# Substitutions in a nanobody directed at the UPF0235 protein EOO59_01235

An arginine near the C terminus marked the binding site on the target, the Cytophagales UPF0235 protein EOO59_01235. The site comprised two helical segments and their adjoining loops, and the binder was a 124-residue nanobody (VHH).

Target sequence: MTLHLHAKPNARRNQLLPGPDGRWTVRLAAPPQAGQANAELLAFLAGVFGVPKRDVQLLSGHAAPFKKVEIRGLSDEAGTQLLARYGP

Starting nanobody: QVQLVESGGGMVQPGGSLRLSCAASGFTFSIYHMAWVRRAPGKGPEWVSTITYFGGGTYYADSVKGRFTISRDNAKNTLYLQMNSLKPEDTALYYCARALFFNPDSGEPTIDYWGQGTQVTVSS

Structure prediction before any mutation:
Amino acid sequence: MTLHLHAKPNARRNQLLPGPDGRWTVRLAAPPQAGQANAELLAFLAGVFGVPKRDVQLLSGHAAPFKKVEIRGLSDEAGTQLLARYGP
Amino acid sequence: QVQLVESGGGMVQPGGSLRLSCAASGFTFSIYHMAWVRRAPGKGPEWVSTITYFGGGTYYADSVKGRFTISRDNAKNTLYLQMNSLKPEDTALYYCARALFFNPDSGEPTIDYWGQGTQVTVSS
Repeated sequence: MTLHLHAKPNARRNQLLPGPDGRWTVRLAAPPQAGQANAELLAFLAGVFGVPKRDVQLLSGHAAPFKKVEIRGLSDEAGTQLLARYGP
Repeated sequence: QVQLVESGGGMVQPGGSLRLSCAASGFTFSIYHMAWVRRAPGKGPEWVSTITYFGGGTYYADSVKGRFTISRDNAKNTLYLQMNSLKPEDTALYYCARALFFNPDSGEPTIDYWGQGTQVTVSS
């Protein structure tokens, strides 16, 4: 499954929220520097989708707030159902 | 309405076994990770175990590894905890809990709904 995200570092806790235009917002309890927010993002999504950390990969946006992430070992249907838990 | 109803608690002697059940309703059980949390007398909540939504990933607190087994039956909307080799220290109110996500390294969950609990008492 591929997920388009707006990542917001320096949050108090990790949180997945609906965003505009079919994009998700991810608040991260990590600073943006030295790949720390990226590592936190991948670990957080692994725990959301119940997949190993190695199956969550950043495809684009390593230095940008708008990120594209691949989640392997997860069907698009299962991923959509799991995301619905965080909807409005 | 989300409901989590635990059962299977009771009194056992040290070394005994119990199997807890949690009946879930009011939500799509098969897409949620689930956990067991316990609360001993005079203590705060202690995480016990986590299971992924599909049942393939299981995690345990160090204090229960090798003795407790978490499982789920998504067709029956039921979560289980098999507790073997019970010790007096396992005496607690055991809660079924719904997890939004968990730490993939430890298994510790972020919980949004709790059951009412079932009492487990281990004494001579």

Residues were numbered sequentially along each chain, without an antibody numbering scheme. All structures and changes in binding were predicted by computer, and none was measured experimentally. Each mutant was made from, and compared with, the best design so far, called the template. The substitutions lay in the binder's three recognition loops, CDR1 to CDR3.

## A99F

Ala99, at the start of the binder's CDR3, only grazed target Arg85. In simulations of the complex, the A99F mutant bound far less favorably than the template. No reliable binding geometry emerged. A phenyl ring may have been too bulky for the base of the loop.

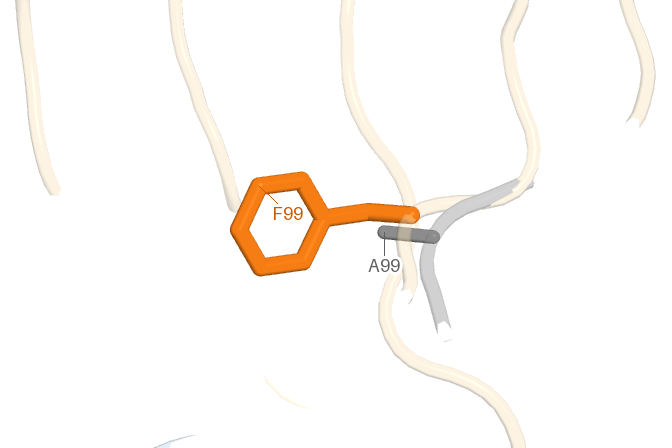
A99F overlaid on the template's pose, with the old side chain gray and the new one orange; target residues, blue in the close-ups, were too distant to draw. Throughout, dashed lines are the polar contacts of just the one model drawn; a bond that most other predictions lack is treated as absent in the text.

## H33A

His33 in CDR1 hydrogen-bonded to the backbone of target Gly47 and Val48. H33A was expected to lower affinity sharply. The mutant could not be placed on the target with confidence, probably because a methyl group cannot supply those hydrogen bonds.

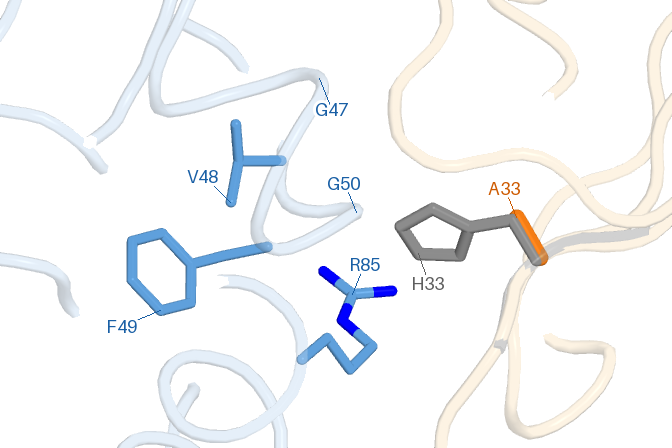
H33A overlaid on the template's pose, near target Gly47, Val48 and Arg85.

## D105I

Asp105 in CDR3 formed a salt bridge with target Lys53. D105I left the nanobody a much weaker predicted binder, with no well-defined pose. The likely cause was that isoleucine offered the lysine's positive charge no partner.

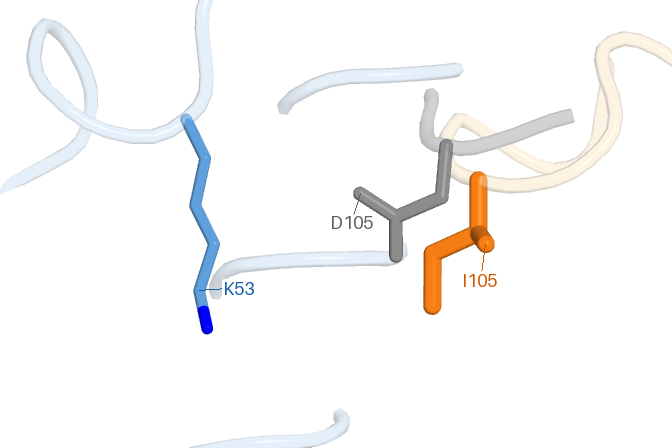
D105I beside target Lys53.

## P104A

Pro104 in CDR3 rested against target Ala43, Ala46 and Lys53. The P104A mutant's modelled binding fell far short of the template's, and its placement was uncertain. Proline both restrains the backbone and presents a compact nonpolar ring, and alanine may have given up both benefits.

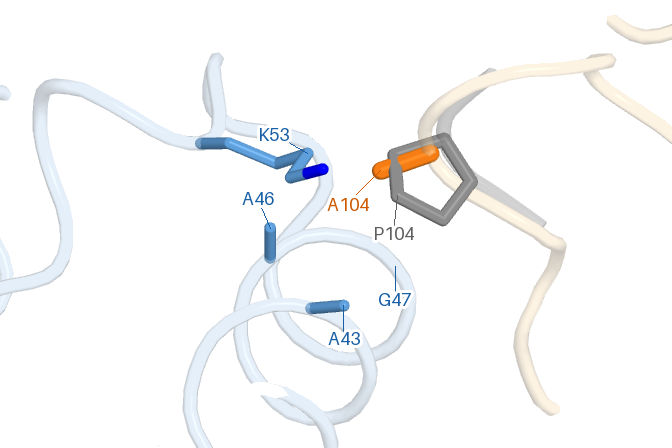
P104A with target Ala43, Ala46 and Lys53.

## Y32A and F101I

Tyr32 in CDR1 lay against target Arg85, while Phe101 in CDR3 contacted target Phe44 and Val48. Introduced together, Y32A and F101I were a major setback for predicted binding. No dependable complex was obtained. Two aromatic contacts were removed at once, so the loss could not be assigned to either.

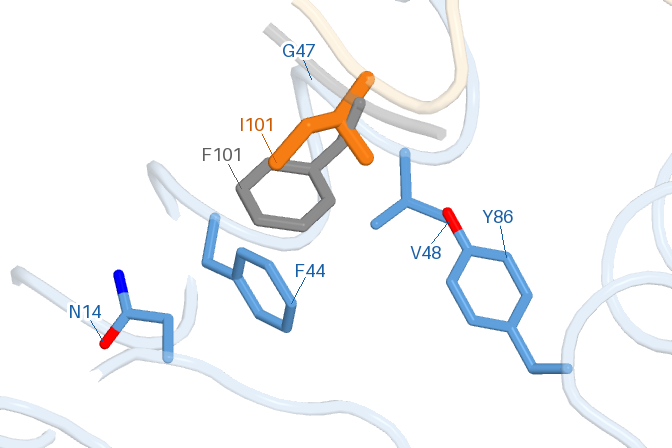
F101I with target Phe44, Val48 and Tyr86.

## P104R

Arginine replaced binder Pro104, whose ring met target Ala43, Ala46 and Lys53. Under P104R, the interface was predicted to become much weaker, and the binding mode was unresolved. A long, flexible cation plausibly fitted poorly against two alanines and a lysine.

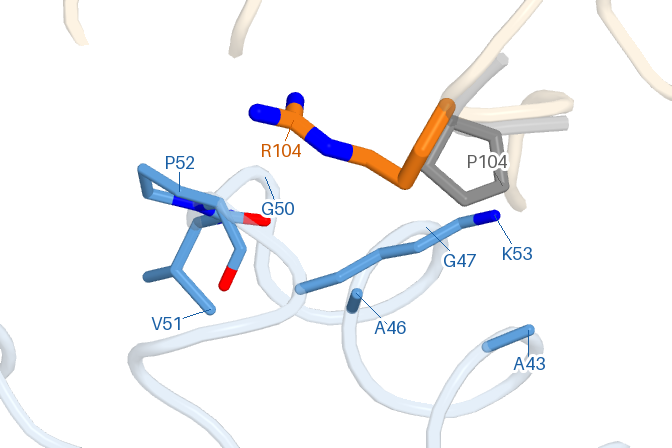
P104R with target Ala43, Ala46, Val51 and Lys53.

## F101L

Binder Phe101, which leaned on target Phe44 and Val48, was changed to leucine. The F101L mutant bound far less favorably than the template in the simulated complex. It adopted no convincing pose. Leucine may have lost the ring's broad contact surface without adding any interaction in return.

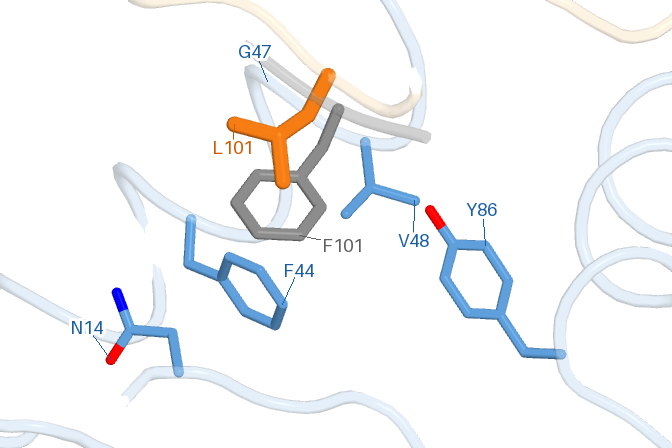
F101L with target Phe44, Val48 and Tyr86.

## G57Y

Gly57 in CDR2 had no persistent contact with the target. G57Y was expected to raise affinity, and the mutant became the template. The new tyrosine lay against target Pro52. Aromatic rings pair well with proline rings, so the gain probably came from extending the interface onto this target loop.

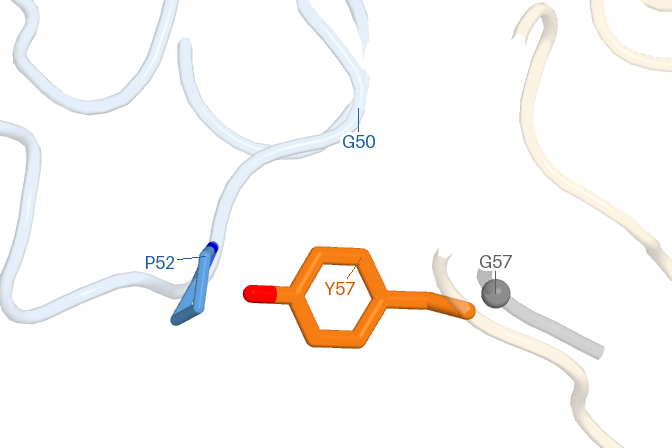
G57Y with target Gly50 and Pro52.

## F102Y and P104R

Phe102 in CDR3 covered target Gly47 and Gly50 and shared a main-chain hydrogen bond with Gly47. Binder Pro104 touched target Ala43, Ala46 and Lys53. Together, F102Y and P104R left the nanobody a far weaker predicted binder, without a trustworthy pose. P104R had been damaging alone and could have explained the result, leaving the effect of F102Y unknown.

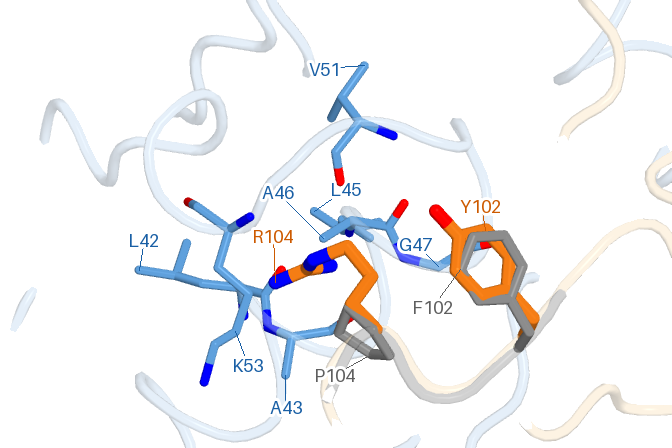
F102Y and P104R overlaid on the template's pose, near target Ala43, Ala46, Gly47 and Lys53.

## F101E

Glutamate replaced binder Phe101, the ring adjoining target Phe44 and Val48. The F101E mutant's computed binding greatly outperformed that of the template, and the substitution was carried forward.

Glu101 kept both contacts and also reached target Tyr86, touching it and forming a hydrogen bond. Binder Leu100 gained a contact with the same tyrosine. Glutamate probably suited this partly polar site because its methylene groups could lie on the nonpolar residues while its carboxylate accepted a hydrogen bond.

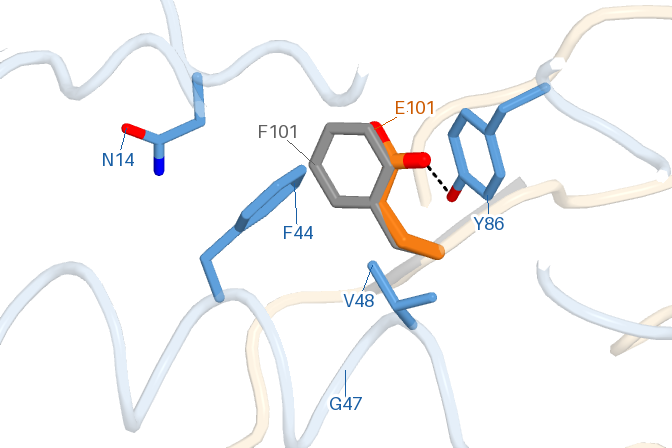
F101E with target Phe44, Val48 and Tyr86.

## E101Q

Binder Glu101, which touched target Phe44, Val48 and Tyr86 and hydrogen-bonded to the last, was exchanged for its neutral amide counterpart. E101Q was a setback for predicted binding. Gln101 retained the hydrogen bond and the first two contacts but no longer sat closely against the tyrosine. A charged carboxylate may have been the stronger hydrogen-bond acceptor.

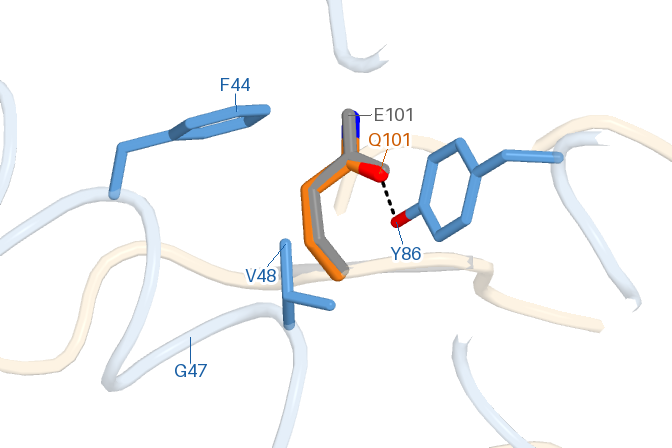
E101Q with target Phe44, Val48 and Tyr86.

## F102L and D105E

Binder Phe102 lay over target Gly47 and Gly50, and binder Asp105 paired with target Lys53. Under F102L and D105E, the modelled interface became much weaker.

The salt bridge survived, as did the main-chain bond from position 102 to target Gly47, but Leu102 covered only Gly50. Binder His33 lost its hydrogen bond to target Gly47, and binder Leu100 lost its backbone bonds to target Arg85 and Tyr86. New contacts from binder Tyr53 to target Ala78, and from binder Tyr57 to target Val51 and Asp55, did not compensate. The pattern suggested that the nanobody had shifted, which either substitution could have caused.

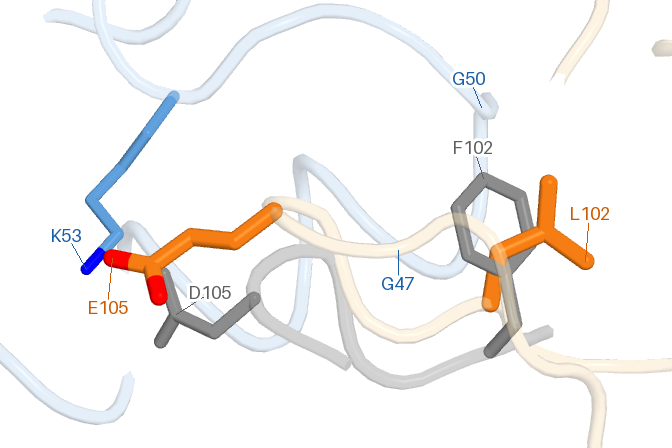
F102L and D105E with target Gly47, Gly50 and Lys53.

## Y32R

The ring of binder Tyr32 rested on target Arg85. In simulations, the Y32R mutant bound far less favorably than the template and found no reliable orientation. Replacing an aromatic partner of arginine with another positive charge probably removed an attraction and may have added repulsion.

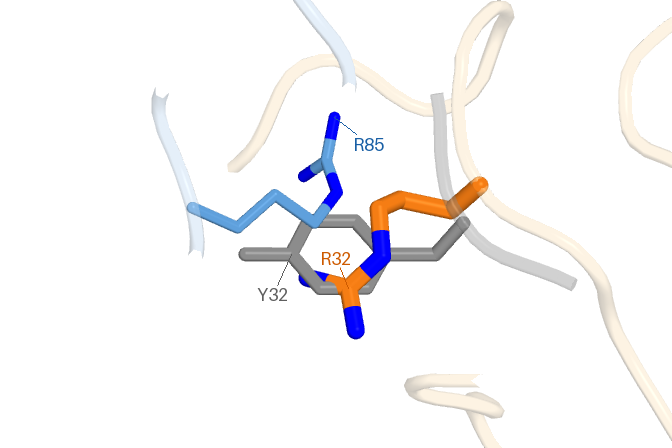
Y32R beside target Arg85.

## F54Y

Phe54 in CDR2 made no consistent target contact. F54Y was expected to leave affinity essentially intact, and the template was retained. Tyr54 merely brushed target Gly50, suggesting that the added hydroxyl had little to engage.

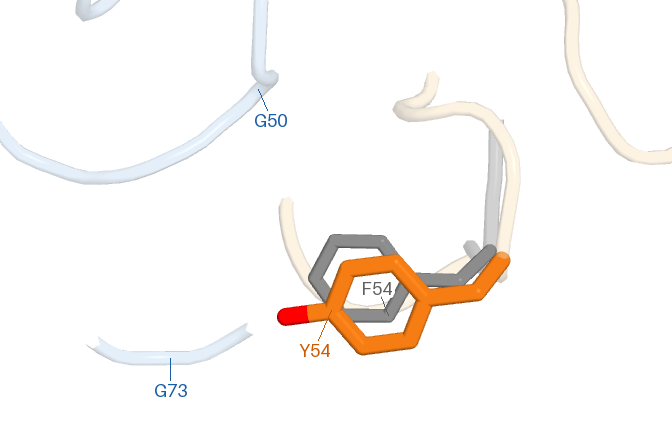
F54Y with target Gly50 and Gly73.

## Y32L

Leucine replaced binder Tyr32 at its contact with target Arg85. Y32L left the nanobody a much weaker predicted binder, with an uncertain pose. Because this uncharged replacement also fared badly, the flat aromatic ring probably mattered, perhaps through a cation–π interaction.

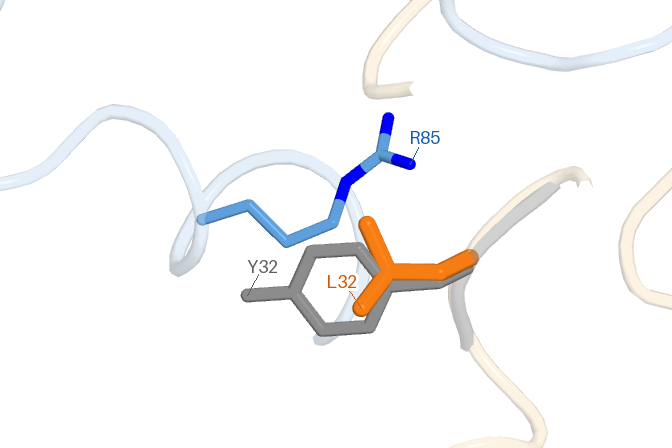
Y32L beside target Arg85.

## Y53F and F54N

In CDR2, Tyr53 touched target Leu82, whereas Phe54 had no regular partner. The double mutant carrying Y53F and F54N outperformed the template in predicted binding and replaced it.

Phe53 contacted target Leu74 and Ala78 as well as Leu82, and binder Asp105 settled against target Lys53. Asn54 made no lasting contact. Removing the hydroxyl may have let the ring at position 53 fit the nonpolar patch better, although neither substitution was tested alone.

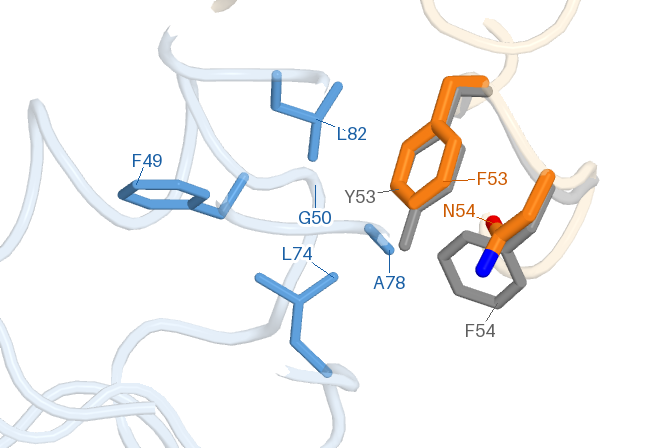
Y53F and F54N with target Leu74, Ala78 and Leu82.

## P104R on the updated template

Binder Pro104 still lay against target Ala43, Ala46 and Lys53. Introduced into this template, P104R was again a large setback for predicted binding.

This time a pose was obtained. Arg104 touched target Ala46 and Gly47 and hydrogen-bonded to the Val51 backbone, but left Ala43 and Lys53. Binder Asp105 lost its close packing with target Lys53, and binder Phe53 lost target Ala78, although binder Glu101 fitted more closely against target Tyr86. The new hydrogen bond apparently could not replace proline's fit and rigidity.

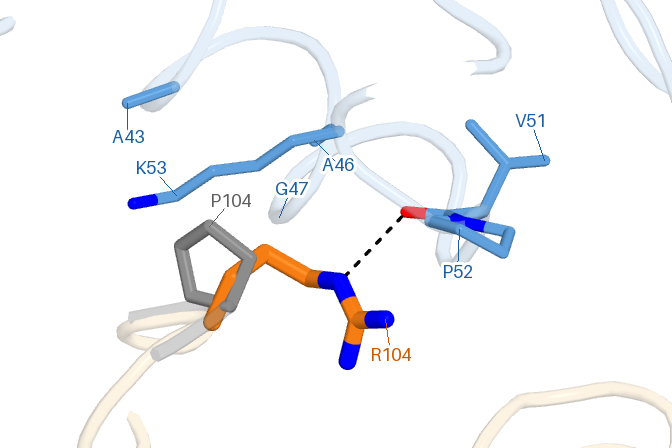
P104R with target Ala43, Ala46, Gly47, Val51 and Lys53.

## I31L and P104F

Ile31 in CDR1 contacted target Gln81 and Arg85, with a backbone hydrogen bond to the latter. Binder Pro104 met target Ala43, Ala46 and Lys53. Under I31L and P104F, the interface was predicted to become weaker.

Leu31 kept the existing contacts and added target Leu82. Phe104 retained target Ala46 but traded Ala43 and Lys53 for Gly50, Val51 and Pro52. Binder Phe53 and Asp105 lost their packing against target Ala78 and Lys53, respectively. The larger ring may have been displaced toward the target loop, but this mutant alone could not separate the two substitutions.

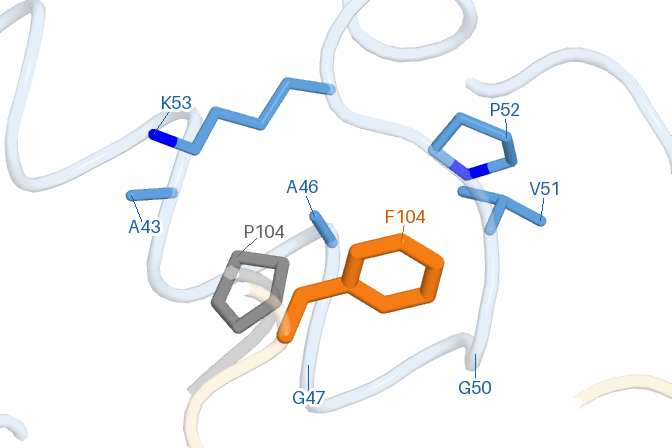
P104F with target Ala46, Gly50, Val51, Pro52 and Lys53.

## I31L

Binder Ile31, the neighbor of target Gln81 and Arg85, was changed on its own. The I31L mutant bound about as favorably as the template in simulations and was not adopted. Leu31 kept the contact with target Gln81 and the backbone bond to Arg85, but no longer lay against that arginine. Binder Phe53 again lost target Ala78. These losses appeared tolerable, pointing to P104F as the likely liability in the preceding pair.

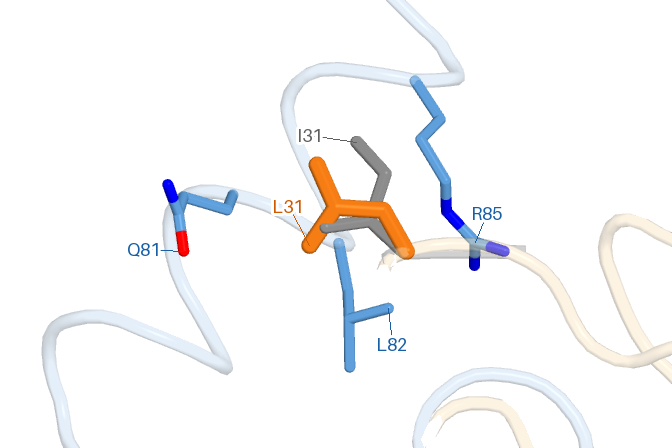
I31L with target Gln81, Leu82 and Arg85.

## The final design and the target's preferences

The best design carried Y53F, F54N, G57Y and F101E. It had a confidently modelled interface and was predicted to bind far better than the starting nanobody.

Final sequence: QVQLVESGGGMVQPGGSLRLSCAASGFTFSIYHMAWVRRAPGKGPEWVSTITFNGGYTYYADSVKGRFTISRDNAKNTLYLQMNSLKPEDTALYYCARALEFNPDSGEPTIDYWGQGTQVTVSS

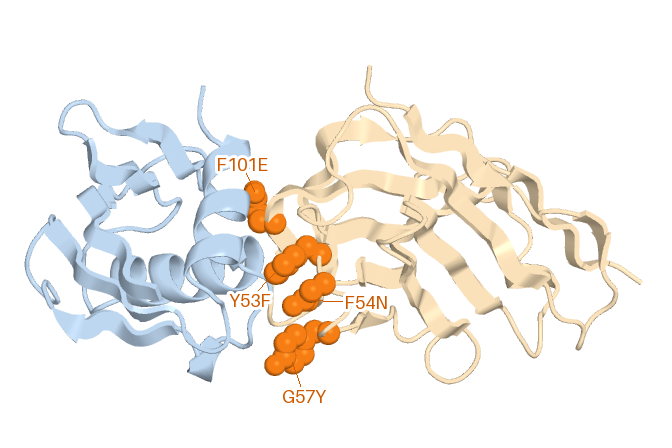
The final complex, with the target pale blue, the binder pale orange and side chains that differ from the start as orange spheres.

In CDR3, the predictions favored a glutamate at binder position 101 that could lie on target Phe44 and Val48 while hydrogen-bonding to Tyr86. They also favored a compact, rigid Pro104 against the target's helical alanines and an acidic Asp105 opposite target Lys53. Binder Leu100 and Phe102 contributed backbone hydrogen bonds and nonpolar contacts, although the former was never varied and the latter only in double mutants.

In CDR1, the models preferred an aromatic Tyr32 against target Arg85 and a hydrogen-bonding His33 at the backbone of target Gly47 and Val48. In CDR2, they preferred Tyr57 on target Pro52 and, in combination with Asn54, a nonpolar Phe53 on target Leu74, Ala78 and Leu82. Binder positions 31 and 54 tolerated conservative changes.

The predictions disfavored a bulky ring at binder position 99, leucine or glutamine in place of glutamate at 101, and every tested replacement of Tyr32, His33 or Pro104. They also argued against removing the acid at 105 or placing arginine next to target Lys53 or Arg85.